Side-chain changes in a minibinder against a bacterial nucleotidyltransferase domain

The target, a bacterial polymerase beta nucleotidyltransferase domain-containing protein: MFLTKEKVQILNAVFARISKDDCIVFLFGSHATGETVRGSDVDIGILSRSAISAKDFVEIEEDVNNNTAGLKKIDLVDFSTVSKKIRQEALKEIKIWHEGKNCRGLLRNLKRA

The starting binder, 71 residues long: MEERFPFRFARRNKLTGKAEVYNAIAVIKDGKVDIDVQPEDEEGRESADPDSIRVIRRIIRRLLRGLLRRQ

Structure prediction before any mutation:
């Protein structure tokens, strides 16, 4: 179960450092597949057309985890740093929260074998 | 039978306060997973943050779950 306020807070944290037009933000893992158990961490993926610096990424991660209501721990993953085979597998079962206008077709291209 | 998957993660080192990059490699052999996580910089290796390593290992296992189910 994911509250609309938490989703908005997470997206705002991402957009503070990454143009919303140039990124895709999505759930993956148990919350995307519906296999959640009580206390499951929330897995959030980011795909960005531009590289995300280490500094920007850690600031997003901290904002996401500091500014949510503290209900669940959020694991944030930059999918541009994940190998192609692992990315293709994980992208099979996601729930898209945001798809930037400059990213249309990006997921389809990345899912290709 | 052995597959090797490299990963690169950024985490703030709670001991030093610095944003650090970690290089990790997951090795899958006969359904078993071995994950090695190292800070990219030599200075970070000396002051490695156990919390960051624990989180990175957790995330990698979740990313590998689909592959492990097929094997």
């Amino acid at each position: 179960m994911f509250l609309t306020k938490e989703k908005v807070q997470i997206l705002n944290a991402v957009f503070a450092r990454i143009s919303k037009d140039d990124c895709i933000v999505f759930l993956f893992g148990s919350h995307a597949t519906g296999e959640t158990v009580r206390g499951s961490d929330v897995d959030i993926g980011i795909l960005s057309r531009s590289a995300i610096s280490a500094k920007d990424f850690v600031e997003i991660e901290e904002d996401v985890n500091n500014n949510t209501a503290g209900l669940k721990k959020i694991d944030l993953v930059d999918f541009s740093t994940v190998s192609k085979k692992i990315r293709q597998e994980a992208l099979k079962e996601i729930k898209i929260w945001h798809e930037g206008k400059n990213c249309r077709g990006l997921l389809r291209n990345l899912k290709r074998a | 039978m052995e597959e090797r998957f490299p990963f690169r993660f950024a985490r703030r080192n709670k001991l030093t306060g610095k944003a650090e990059v970690y290089n990790a490699i997951a090795v899958i052999k006969d359904g078993k997973v071995d994950i090695d996580v190292q800070p990219e910089d030599e200075e970070g290796r000396e002051s490695a943050d156990p919390d960051s390593i624990r989180v990175i290992r957790r995330i990698i296992r979740r990313l590998l779950r689909g592959l492990l189910r097929r094997q």

The binder begins with its first strand lying across target A54, F57, V58 and I86. Its helix covers target F28 and V77 and offers arginines to the acidic D41, D43, D75 and E89. Every structure and binding effect described here is computed, not measured in a laboratory.

Each variant is built on, and compared with, the best design so far, called the template. Changes are always to the binder, and partner residues are marked as the target's.

Variant 1. For this binder, L15K+D34S is predicted to be binding-neutral. Neither position, one in a loop and one in the third strand, holds a steady contact before or after, which probably explains the tolerance. The template stays.

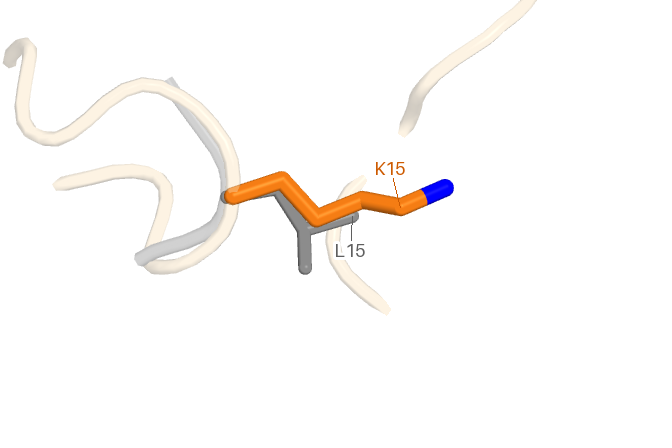
L15K, with the old binder overlaid on the new pose; close-ups show old side chains gray, new ones orange and target residues blue, though none is near enough here. These views use one predicted model apiece and draw its polar contacts as dashes; the description keeps to bonds found in a majority of the models.

Variant 2. Predicted binding strength for F5Y+F7Y seems level with the template. On the first strand, Y5 keeps target K85 and I86 and adds S83, while Y7 trades target I86 for V82. This patch apparently accepts either aromatic ring, and neither change is kept.

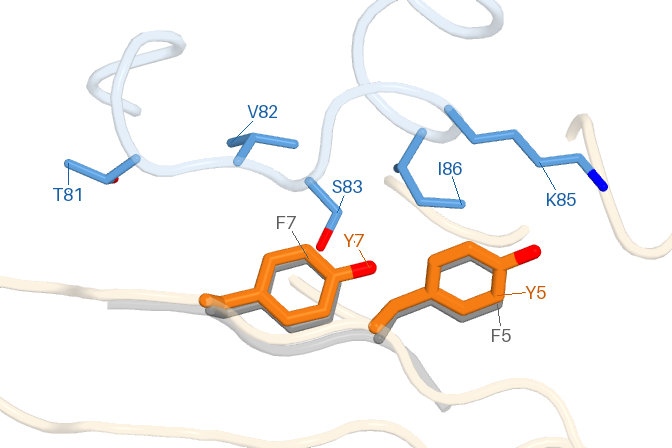
F5Y+F7Y beside target T81, V82, S83, K85 and I86.

Variant 3. The R12Y+L67Y variant is expected to bind less tightly than the template. Y12 still rests on target V58 but cannot make arginine's salt bridge to target E62. On the helix, Y67 spreads from target E89 onto K85 and I86, while binder R69 loses its bridge to target E35. The extra packing may not repay the lost charge pairs in this pose. Both changes are dropped.

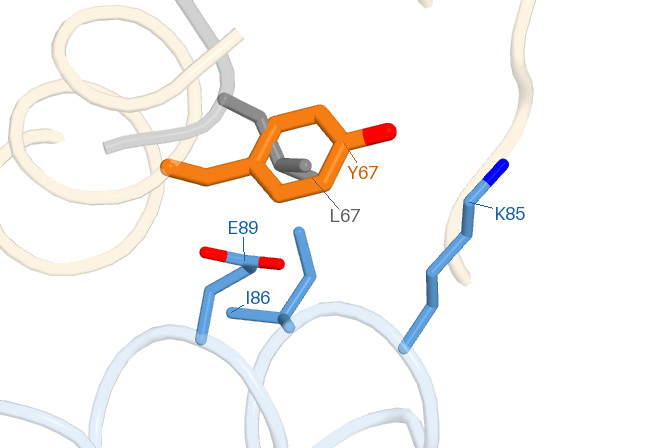
L67Y beside target K85, I86 and E89.

Variant 4. If F5I+R58F+L67W+R70W is engineered into this binder, the target should find it an about equally tight partner. I5 keeps only target I86, F58 gives up salt bridges to target D41 and D75, and W70 merely grazes its former bridging partner, target E89. W67, however, covers target K85, I86 and E89, and the pose shifts so that binder R8 pairs backbones with target D78. Gains and losses may cancel, and the template stands.

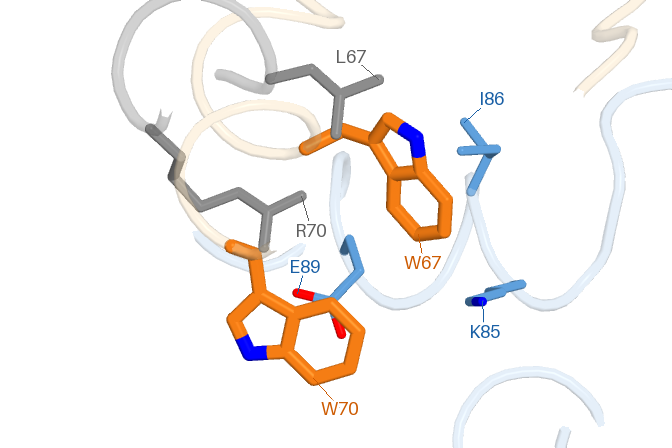
L67W+R70W beside target K85, I86 and E89.

Variant 5. Next comes A10L+R65L, modelled as a looser binder than the template. L10 meets the same target residues as alanine, A54 and F57, and helix position 65 has no steady partner either way. Elsewhere, binder L63 leaves target I86 and binder R69 leaves target E35. Extra bulk at position 10 may disturb the fit, though its effect is not isolated. Neither change is retained.

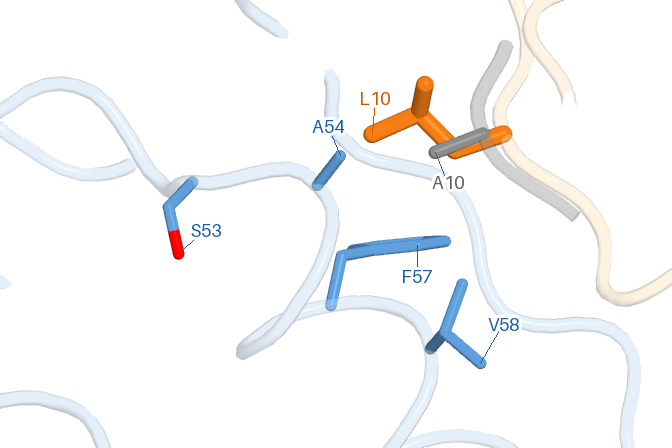
A10L beside target S53, A54, F57 and V58.

Variant 6. F5M+R12Y+S52G+I59L is predicted to hinder binding. The pose shifts much as in variant 4, and Y12 lies along target E61, E62, N65 and N66, hydrogen bonding to E61 and N66. M5 loses target K85, and L59 moves from target D75 and V77 to F28 and D43. G52 touches nothing steadily, but glycine may weaken the helix. The set is discarded.

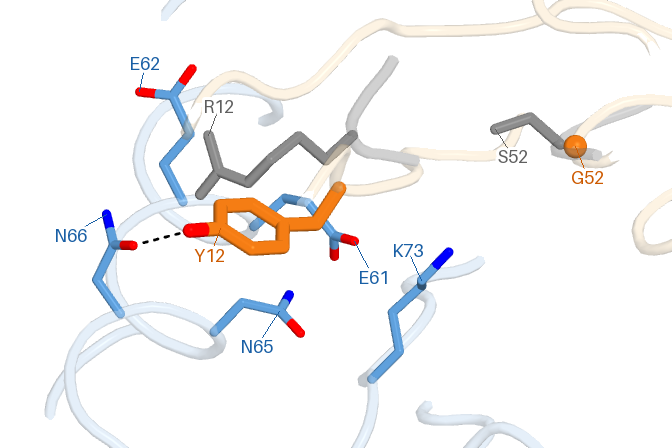
R12Y+S52G near target E61, E62, N65, N66 and K73, with the old binder overlaid on the new pose.

Variant 7. Computed binding strength for R12I+K14S+G44N+D51E seems higher than for the template. I12 gives up the bridge to target E62, packs along target E61, E62 and N65, and forms a backbone hydrogen bond with E61. The longer acid E51 reaches target K73, which S14 only brushes. Removing lysine there may ease repulsion, while N44 has no steady partner.

The pose also shifts. Binder R8 and A10 now pair backbones with target D78 and L76, and binder R11 swaps target E61 for D41 and D75. No single change can take the credit, and all four enter the template.

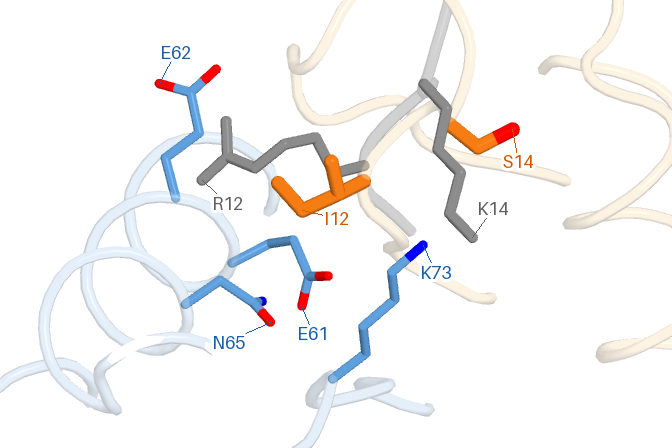
R12I+K14S near target E61, E62, N65 and K73, with the old binder overlaid on the new pose.

Variant 8. The F5A+I12Y+V33I+G66W variant should, by prediction, bind less tightly than the template. Y12 preserves isoleucine's contacts, I33 has none, and W66 adds packing on target I86 and E89. The small A5 loses target K85, and binder F7 slips off target I86. Thinner cover from the strand is a plausible cause, and the template is unchanged.

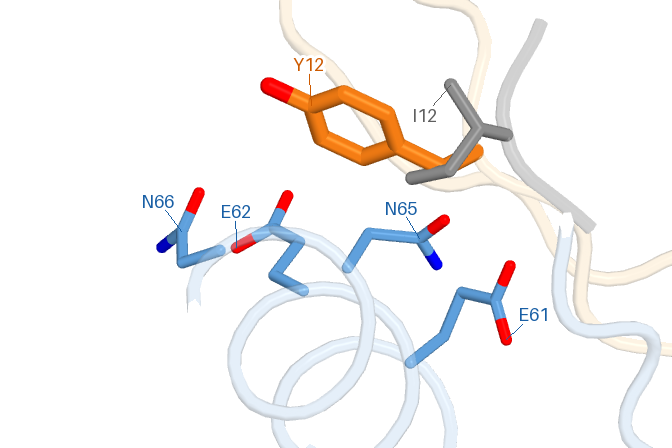
I12Y beside target E61, E62, N65 and N66.

Variant 9. With R8Y+A10V+R62K+R70A engineered in, the target is expected to find the binder a far looser partner. R8 had packed on target F57, bonded to the backbone of target I52 and bridged to target D78, whereas Y8 hardly reaches target T81. As the pose shifts, V10 loses its backbone pairing with target L76. K62 gains a bridge to target D43, but A70 forfeits one to target E89. Undoing the strand pairing probably matters most. Nothing is carried forward.

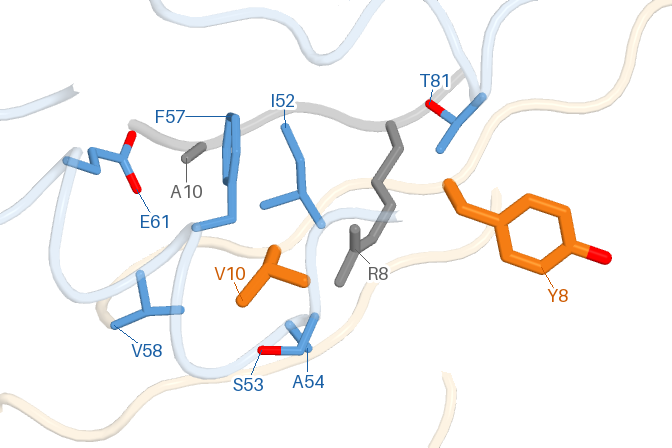
R8Y+A10V near target I52, S53, A54, F57, V58, E61 and T81.

Variant 10. Here I12R+I28L+D30N+N44L is evaluated, and the modelled binder is about as tight as the template. R12 loses isoleucine's packing but keeps the backbone bond to target E61, and the other three positions lack steady contacts. Isoleucine at 12 therefore seems dispensable in this pose. The template stays.

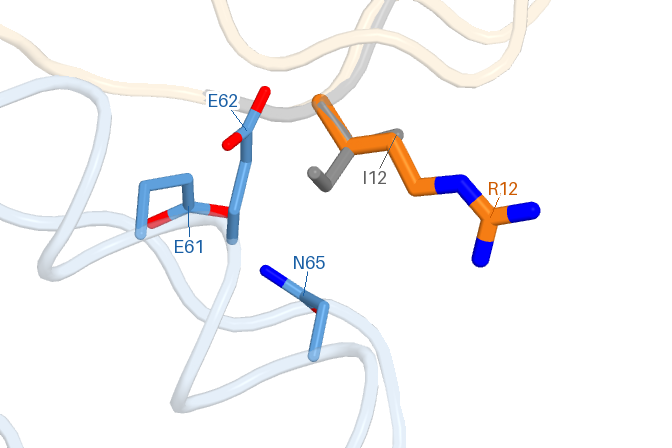
I12R beside target E61, E62 and N65.

Variant 11. In the prediction, A10V+R11Q+E51L+R70M hinders binding. V10 still packs on target F57, E61 and L76 but loses the backbone bond to L76. Q11 replaces salt bridges to target D41 and D75 with hydrogen bonds to target K73 and D75. L51 and M70 surrender bridges to target K73 and E89, respectively. Losing charge pairs and backbone bonding together is a likely cost, and the changes are set aside.

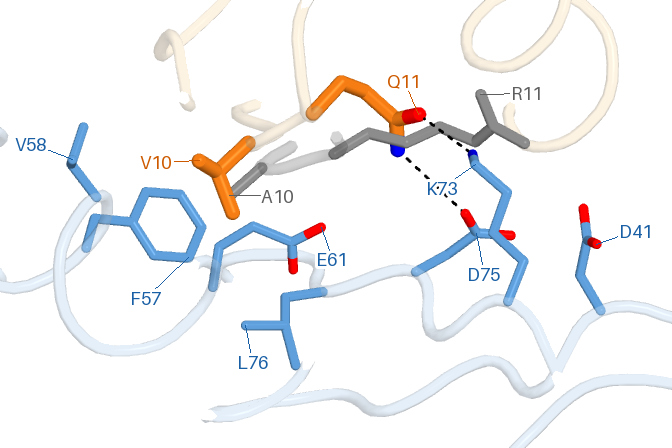
A10V+R11Q near target D41, F57, V58, E61, K73, D75 and L76.

Variant 12. Predicted binding strength for A10V+I12L+V21T+I59L seems far lower than for the template. The binder slides back toward its starting pose, with V10 on target A54 and V58, L12 on target V58 and E62, and L59 on target D75 and V77. Positions 10 and 12 lose their backbone bonds, and the more polar T21 leaves target F57. Every valine tried at 10 has lacked the pairing with target L76, suggesting little room for a branched side chain. The template is retained.

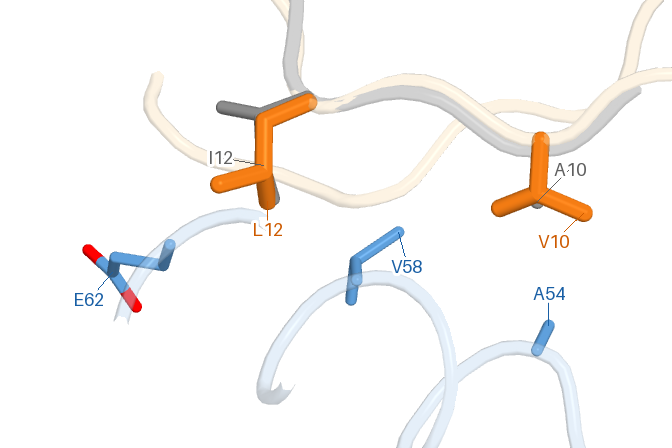
A10V+I12L near target A54, V58 and E62, with the old binder overlaid on the new pose.

Variant 13. The I28L+L68A variant is expected to bind more tightly than the template. Neither strand position 28 nor helix position 68 steadily touches the target, and binder A10 even loses some packing on target L76, so the contacts do not explain the gain. An effect on the binder's own fold is possible. Both changes join the template.

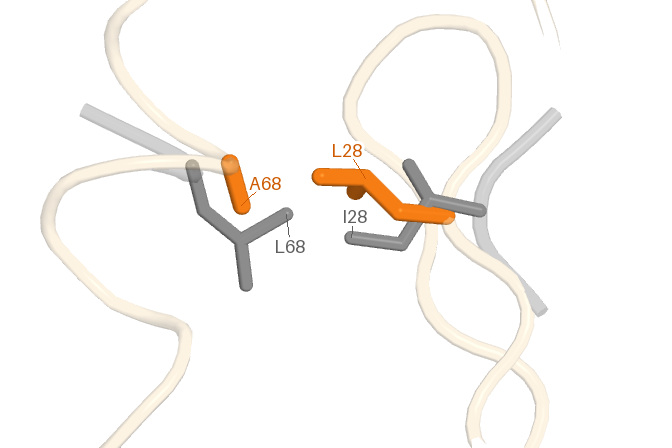
I28L+L68A, with no target residue near enough to draw.

Variant 14. If I59L+R70F is introduced, the target should find the modelled binder a looser partner. L59 keeps target F28 and D43 but loses D75. F70 gives up the bridge to target E89 and finds no replacement, and binder F7 leaves target V82. Either change could be responsible, and neither is kept.

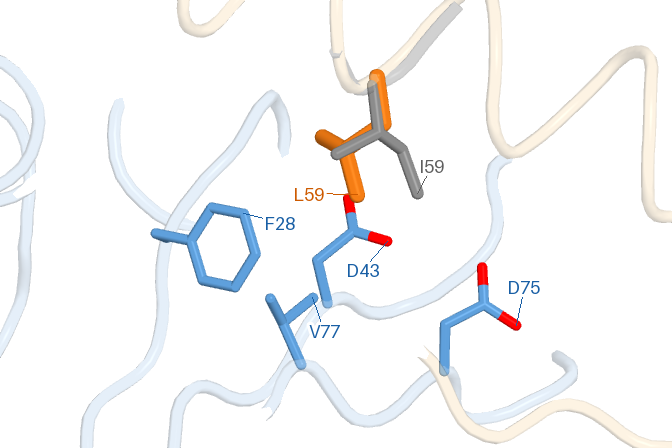
I59L beside target F28, D43, D75 and V77.

Variant 15. The changes evaluated are E3R+F5Q+R62E+L64N, and the result is a much looser predicted binder than the template. R3 turns a salt bridge with target K85 into a like-charge encounter. Q5 loses target K85, and N64 scarcely reaches the target I86 that leucine covered. E62 leaves target G29 and puts an acid near an acidic surface. Charge mismatch and lost hydrophobic packing probably add up, so the template stays.

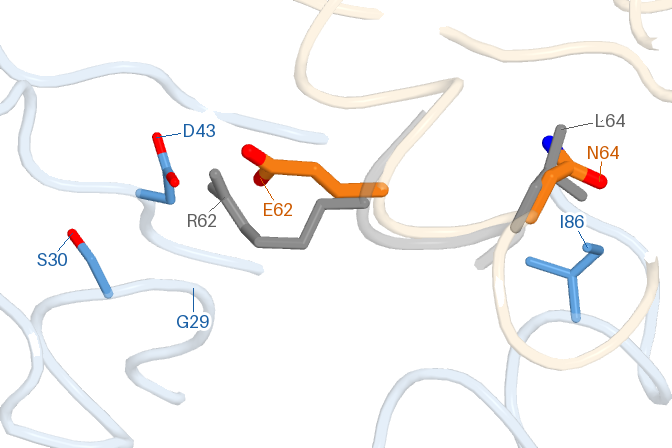
R62E+L64N near target G29, S30, D43 and I86.

Variant 16. For this binder, E3Q+R8T+L64W+G66K is predicted to hinder binding severely. No reliable pose emerges, so new contacts cannot be read. The changes remove the acid that pairs with target K85 and the arginine that holds target I52, F57 and D78, and they enlarge helix residues near target I86 and E89. Any of these could contribute, and none is adopted.

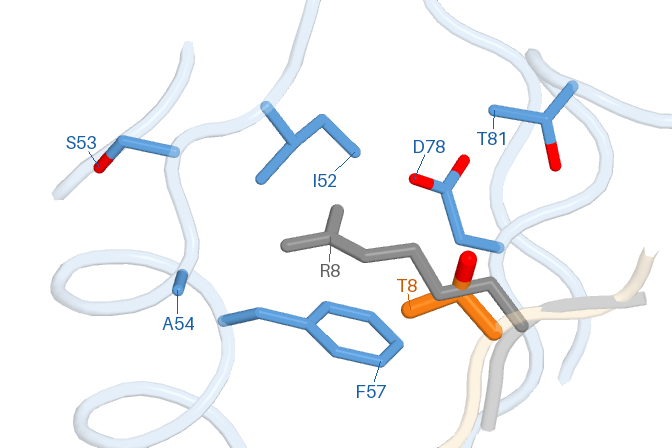
R8T near target I52, S53, A54, F57, D78 and T81.

The best design is variant 13, which differs from the start by R12I+K14S+I28L+G44N+D51E+L68A. It has a confidently modelled interface and is predicted to bind far better than the starting binder.

Its sequence: MEERFPFRFARINSLTGKAEVYNAIAVLKDGKVDIDVQPEDEENRESADPESIRVIRRIIRRLLRGLARRQ

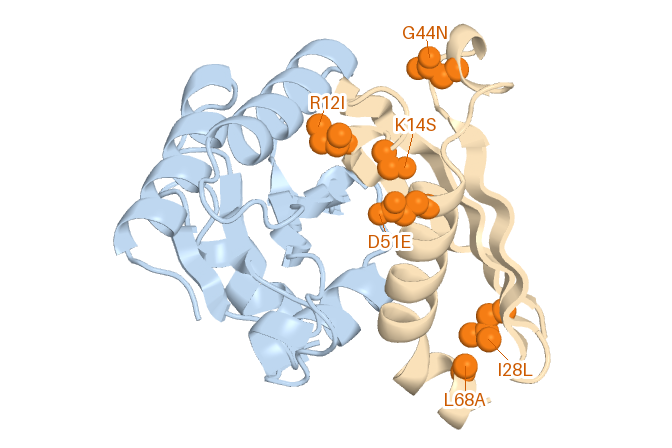
The final complex, with the target pale blue, the binder pale orange and side chains that differ from the start as orange spheres.

The predictions favor a binder whose first strand pairs with the target strand at L76 and D78. That pairing seems best served by arginine at binder position 8 and a small alanine at 10. Position 12 bonds to target E61 through its backbone and appears less particular about its side chain.

Around the strand, the predictions favor aromatic rings at binder 5 and 7 and leucine at 64 over target I86, valine at 21 on target F57, and isoleucine at 59 with leucine at 63 on target F28. They also favor complementary charges, with binder E3 facing target K85, R11 facing target D41 and D75, E51 facing target K73, and R70 facing target E89.

The changes to avoid, each seen only alongside others, are extra bulk at 10, loss of arginine at 8, leucine at 59, small or polar replacements at 5 and 64, and reversed charges at 3 and 62.